Scientist: A threonine just past a pair of glycines marks the site on our target, small ribosomal subunit protein eS6 from Thermococcus kodakarensis.

The target sequence is MATFKLVISNPKNGVAKQVEISGPEADKLIGRRIGEEIPASELGLNLSEIFGEEIPADAKLKITGGTDKDGFPMRPDVHGPRRVKILLSRGPGFRPRERGERRKKTVHGNTISPNIVQVNMKIVF

The starting minibinder, 67 residues long, is MKERIKELKERLEYFQNRYNQLMVKLDEKWAGDYDTEKSIKEIDTLEYYHDIYFKKIKELERELEEL

Colleague: Every structure and binding outcome here is computed, and none is measured. Two binder helices lie against the target's strands and loops, and binder Tyr19 hydrogen-bonds to that threonine, Thr67. Each candidate is compared with its parent, the best design so far.

Scientist: Binder Glu47 forms a salt bridge with target Lys105, and binder His50 rests on target Pro73. Is E47Y/H50F predicted to bind more strongly?

Colleague: No, more weakly, so the parent stays. No reliable pose emerges. Losing the salt bridge may hurt, but the two effects can't be separated.

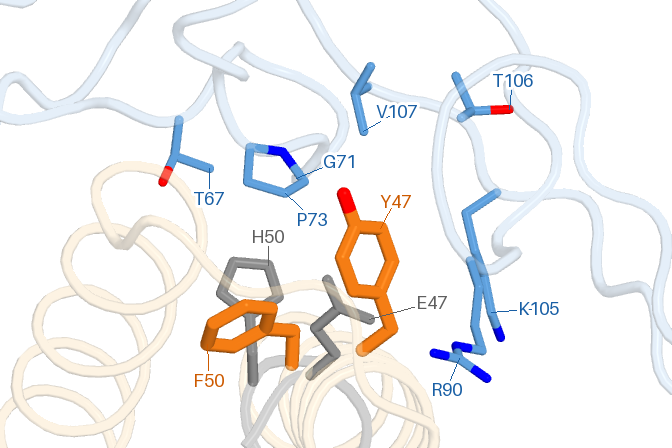
E47Y/H50F is shown near target Pro73 and Lys105, with old side chains gray, new ones orange and target residues blue. Dashes in these pictures mark polar contacts in a single prediction; the text follows the consensus of the predictions, so the two can differ.

Scientist: Binder Asp27 hydrogen-bonds to target Thr64 and Asn120. Would D27F be preferred over the parent?

Colleague: No, neither is predicted to bind better, so it isn't kept. The ring covers target Thr64, Gly65, Gly66, Pro73 and Asn120, perhaps repaying the lost hydrogen bonds with packing.

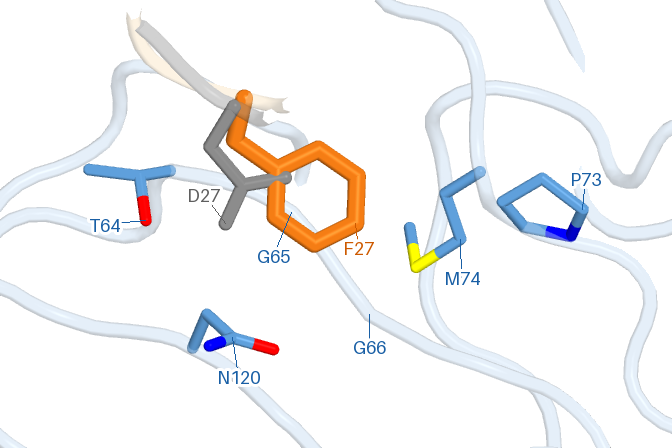
D27F is shown with target Thr64, Gly66 and Asn120.

Scientist: Binder Val24, in the first helix, grazes target Ser9. Does V24I reduce affinity?

Colleague: No, predicted affinity rises, and this becomes the parent. Isoleucine settles against Ser9, its extra carbon probably closing a gap. Binder Tyr34 also gains a hydrogen bond to target Asp77.

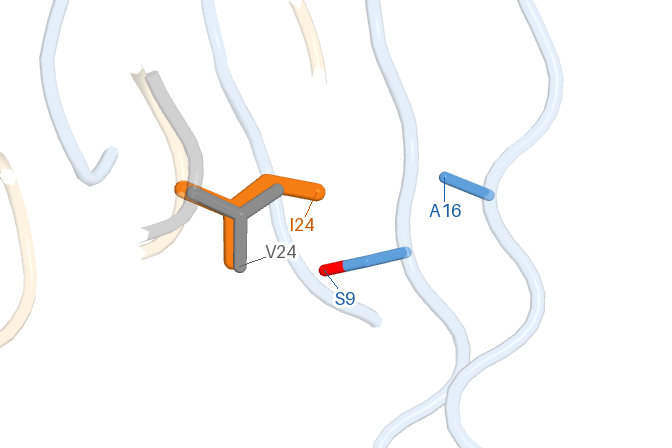
V24I is shown with target Ser9 and Ala16.

Scientist: Binder His50 now only brushes target Thr67, Gly71 and Pro73. Does H50F alone make a stronger binder?

Colleague: No, it is predicted to be far weaker, with no dependable placement, and is dropped. Histidine's faint contacts in this parent don't explain such a loss.

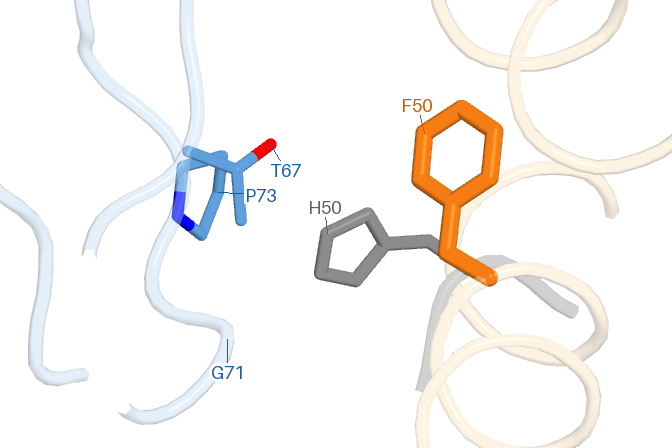
H50F is shown with target Thr67, Gly71 and Pro73.

Scientist: Binder Met23 skims target Gly66, Thr67 and Asn120, while binder Trp30 lies on target Pro73, Arg75 and Pro76. Would M23H/W30F be preferred?

Colleague: Yes, it is modelled to bind better, and both mutations carry forward. Binder His23 hydrogen-bonds to the target's Gly66 backbone, Thr67 and Asn120, while Phe30 keeps target Arg75 and Pro76. Binder Glu47 gains a salt bridge to Arg75, and binder His50 a hydrogen bond to Thr67. Histidine plausibly suits this polar patch, though neither mutation can take sole credit.

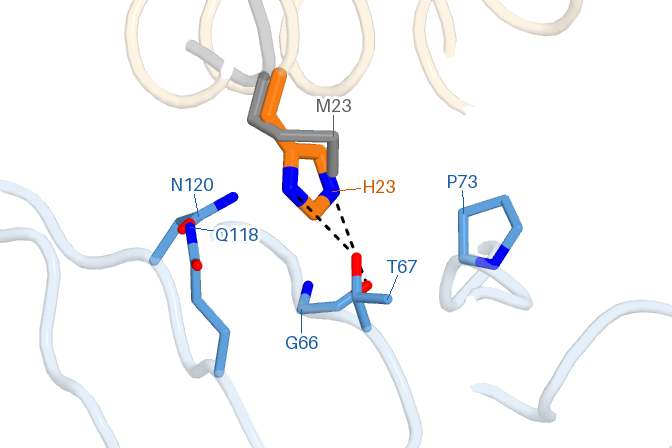
M23H is shown with target Gly66, Thr67 and Asn120.

Scientist: Binder Ile40, in the second helix, just reaches target Gly91. Does I40F reduce affinity?

Colleague: No, predicted affinity seems steady, and the parent stays. The ring meets target Gly91 and Pro92, but extra packing on that loop apparently adds little.

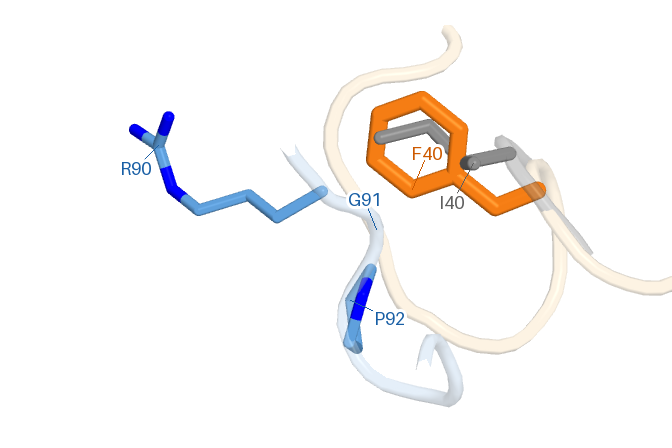
I40F is shown with target Arg90, Gly91 and Pro92.

Scientist: Y19F removes the hydroxyl through which binder Tyr19 bonds to target Thr67. Is this candidate a stronger binder?

Colleague: Yes, stronger in the prediction, and it becomes the parent. Phe19 sits against target Thr67 and Gln118. Burying a hydroxyl costs its contact with water, and that bond may not have covered the cost.

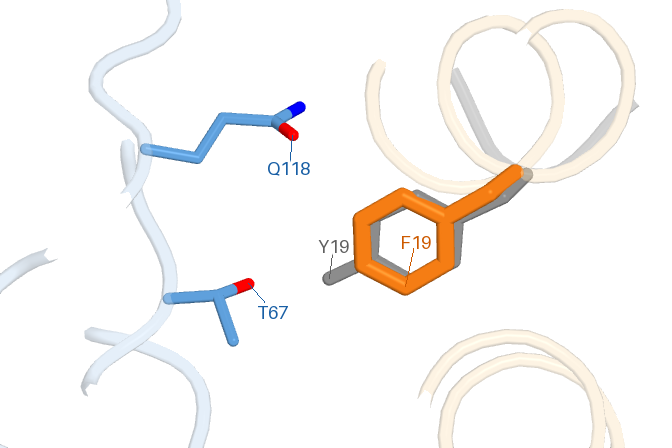
Y19F is shown with target Thr67 and Gln118.

Scientist: Binder Asn20 touches target Val7 and hydrogen-bonds to target Gln18 and Gln118. Would N20E be preferred?

Colleague: No, the parent is predicted to bind far better, and the candidate finds no convincing pose. Glutamate is longer, charged and lacks asparagine's donor group, so it probably fits poorly between those glutamines.

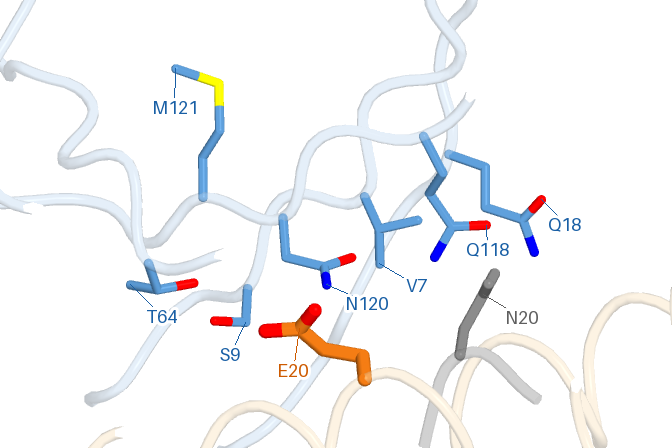
N20E is shown with target Val7, Gln18 and Gln118.

Scientist: Binder Gln16 hydrogen-bonds to target Lys5 and Gln118, and binder Phe30 leans on target Arg75 and Pro76. Does Q16E/F30V reduce affinity?

Colleague: No, computed affinity seems unchanged, and the parent stays. Glu16 only grazes target Lys5 and Gln18, while Val30 retains both partners. The lost bonds and ring may be dispensable, unless opposing effects cancel.

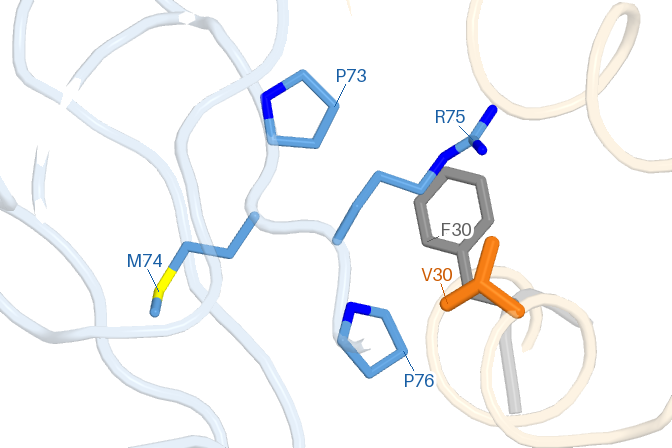
F30V is shown with target Arg75 and Pro76.

Scientist: Binder His23 bonds to target Gly66, Thr67 and Asn120, and binder Asp44 touches target Pro92. Is H23S/D44E a stronger binder?

Colleague: No, it is expected to bind about as well, and isn't kept. Ser23 retains the bond to Asn120, and Glu44 meets target Gly93. A small polar residue may suffice at position 23.

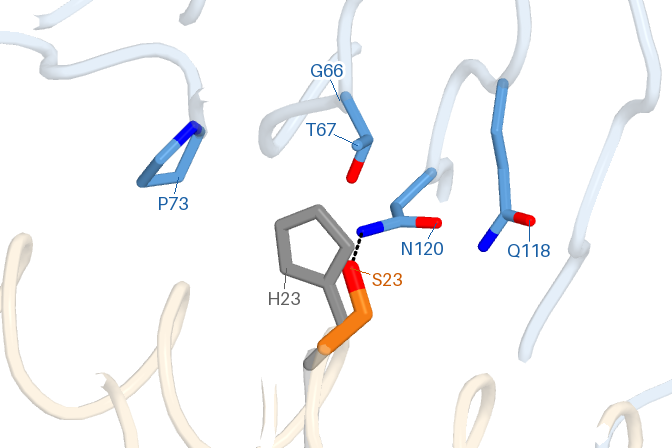
H23S is shown with target Gly66, Thr67 and Asn120.

Scientist: Binder Asp27 contacts target Thr64 and bonds to target Asn120, while binder Glu37 has no lasting target contact. Would D27N/E37V be preferred?

Colleague: No, the prediction strongly favors the parent. Asn27 keeps Thr64 but loses the bond, Val37 still has no steady partner, and binder Lys41 approaches target Arg90. Removing two negative charges may worsen repulsion at this basic site. The lost bond alone is an unlikely cause, since D27F loses it too.

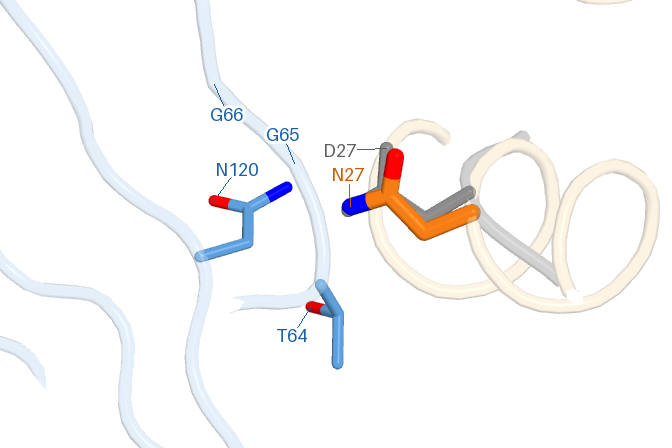
D27N is shown with target Thr64 and Asn120.

Scientist: Binder Phe19 lies against target Thr67 and Gln118. Does F19T reduce affinity?

Colleague: Yes, predicted affinity falls sharply, so phenylalanine stays. The pose is uncertain, and threonine is probably too small to replace the ring that both tyrosine and phenylalanine supply.

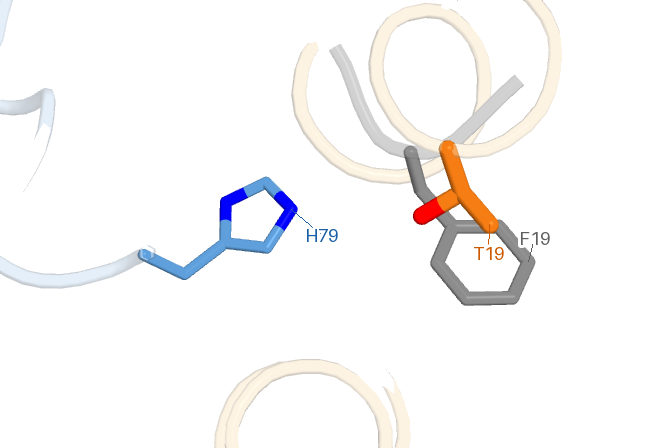
F19T is shown near target His79, with the old binder laid onto the new pose.

Scientist: Binder Asn20 links target Gln18 and Gln118, and binder Leu26 brushes target Pro73. Is N20H/L26F a stronger binder?

Colleague: No, it is modelled as far weaker, without a trustworthy pose, and is dropped. Either larger side chain could crowd the interface.

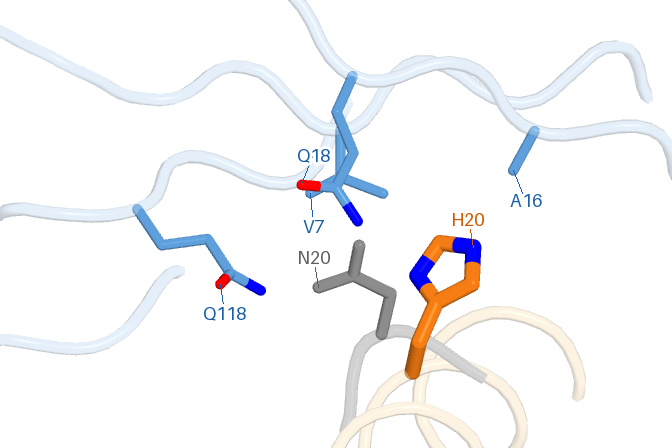
N20H is shown with target Val7, Gln18 and Gln118.

Scientist: Binder Phe30 touches target Arg75 and Pro76, and binder Phe54 covers target Thr67, Lys69, Asp70 and Gly71. Would F30W/F54R be preferred?

Colleague: No, the parent's predicted binding is far better, and the candidate has no clear placement. Earlier parents accommodate tryptophan, so trading a flat ring for a positive charge near Lys69 is the likelier cause, though it isn't isolated.

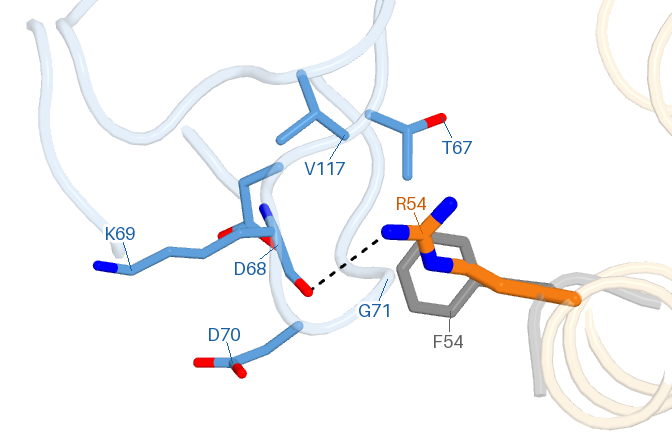
F54R is shown with target Thr67, Lys69, Asp70 and Gly71.

Scientist: N20Y replaces the binder asparagine that meets target Val7, Gln18 and Gln118. Does it reduce affinity?

Colleague: Yes, computed affinity drops steeply, with no reliable pose, and asparagine stays. Together with N20E, this suggests a spot suited to a short, neutral amide.

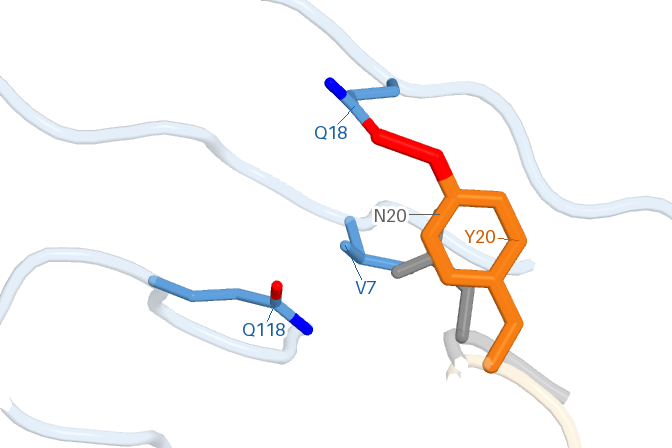
N20Y is shown with target Val7, Gln18 and Gln118.

Scientist: H23S/F30L replaces the histidine bonded to target Gly66, Thr67 and Asn120, and the ring on target Arg75 and Pro76. Is it a stronger binder?

Colleague: No, predicted binding is similar, and the parent stays. Ser23 again bonds to Asn120, and Leu30 keeps the ring's partners. Binder Ile24 and Leu26 gain contact with target Val7 and Pro73 respectively, which may compensate for the smaller side chains.

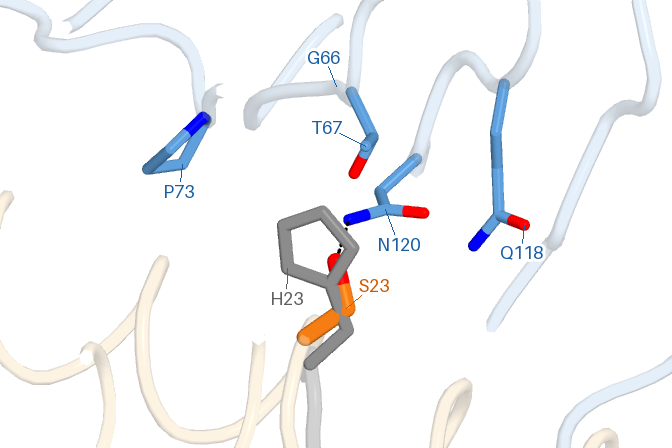
H23S is shown with target Gly66, Thr67 and Asn120.

Scientist: Binder Ile40 rests on target Pro92 in this parent. Would I40E be preferred?

Colleague: No, the prediction favors neither, so isoleucine stays. Glu40 hardly reaches Pro92. As with I40F, this position seems to contribute little.

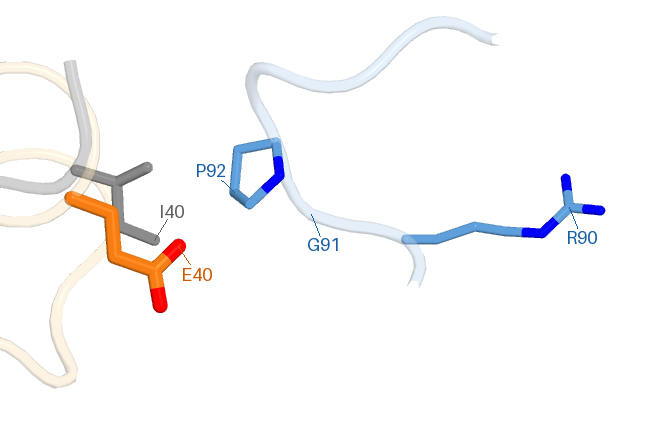
I40E is shown with target Arg90, Gly91 and Pro92.

Scientist: Binder Leu26 makes glancing contact with target Pro73. Does L26V reduce affinity?

Colleague: Yes, predicted affinity falls greatly, the pose is unresolved, and leucine stays. That slight contact doesn't explain it. Valine branches close to the backbone and may destabilize the helix.

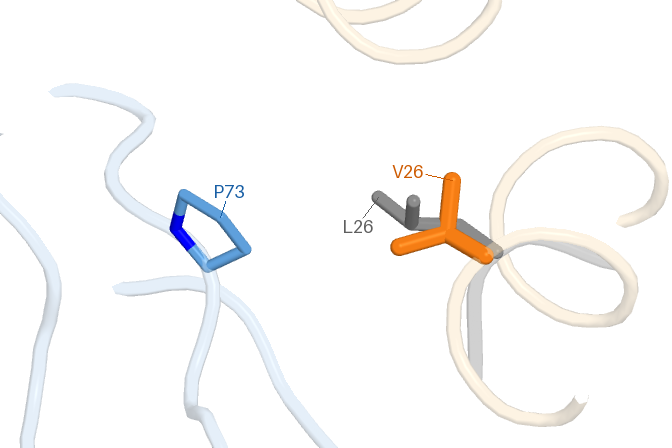
L26V is shown with target Pro73.

Scientist: Binder Asp35, in the loop, has no steady target contact, while binder His50 bonds to target Thr67 and touches target Pro73. Is D35F/H50F a stronger binder?

Colleague: Yes, slightly stronger in the prediction, and both mutations are kept. Phe35 skims target Ser89, Arg90 and Gly91, and Phe50 lies on Thr67 and Pro73. Binder Glu47 loses its bridge to target Arg75. H50F alone fares badly in an earlier parent, so either Phe35 or the intervening mutations may make it acceptable.

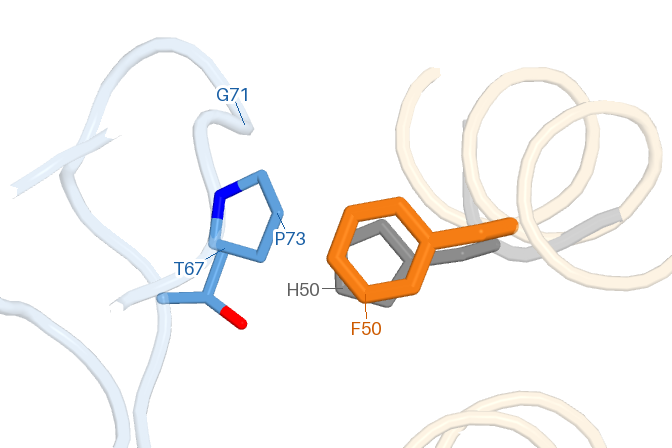
H50F is shown with target Thr67, Gly71 and Pro73.

Scientist: Which design is best overall?

Colleague: That candidate, carrying Y19F/M23H/V24I/W30F/D35F/H50F. It is predicted to bind far better than the start, with moderate confidence in its interface.

Its sequence is MKERIKELKERLEYFQNRFNQLHIKLDEKFAGDYFTEKSIKEIDTLEYYFDIYFKKIKELERELEEL

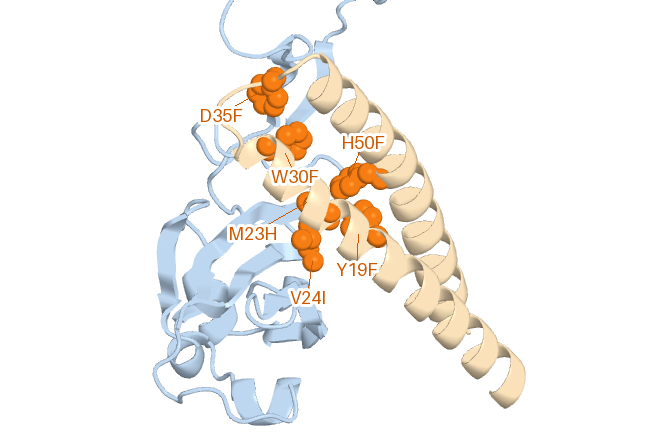
The final complex shows the target in pale blue, the binder in pale orange and side chains that differ from the start as orange spheres.

Scientist: What does this target want from a binder?

Colleague: The predictions favor aromatic packing around target Thr67, from binder Phe19 and Phe54, with Phe50 acceptable only in some settings. Beside them, they favor binder Asn20 between target Gln18 and Gln118, binder Ile24 against target Ser9, and a hydrogen-bonding histidine or serine at binder position 23, facing target Asn120. Binder position 30 suits a hydrophobic side chain on target Arg75 and Pro76, with latitude in size, while binder position 40 is permissive.

On the binder, they disfavor glutamate or bulky rings at 20, threonine at 19 and valine at 26. Less certainly, since the mutations come in pairs, they also disfavor arginine at 54 and removing the acids at 27 and 37 together.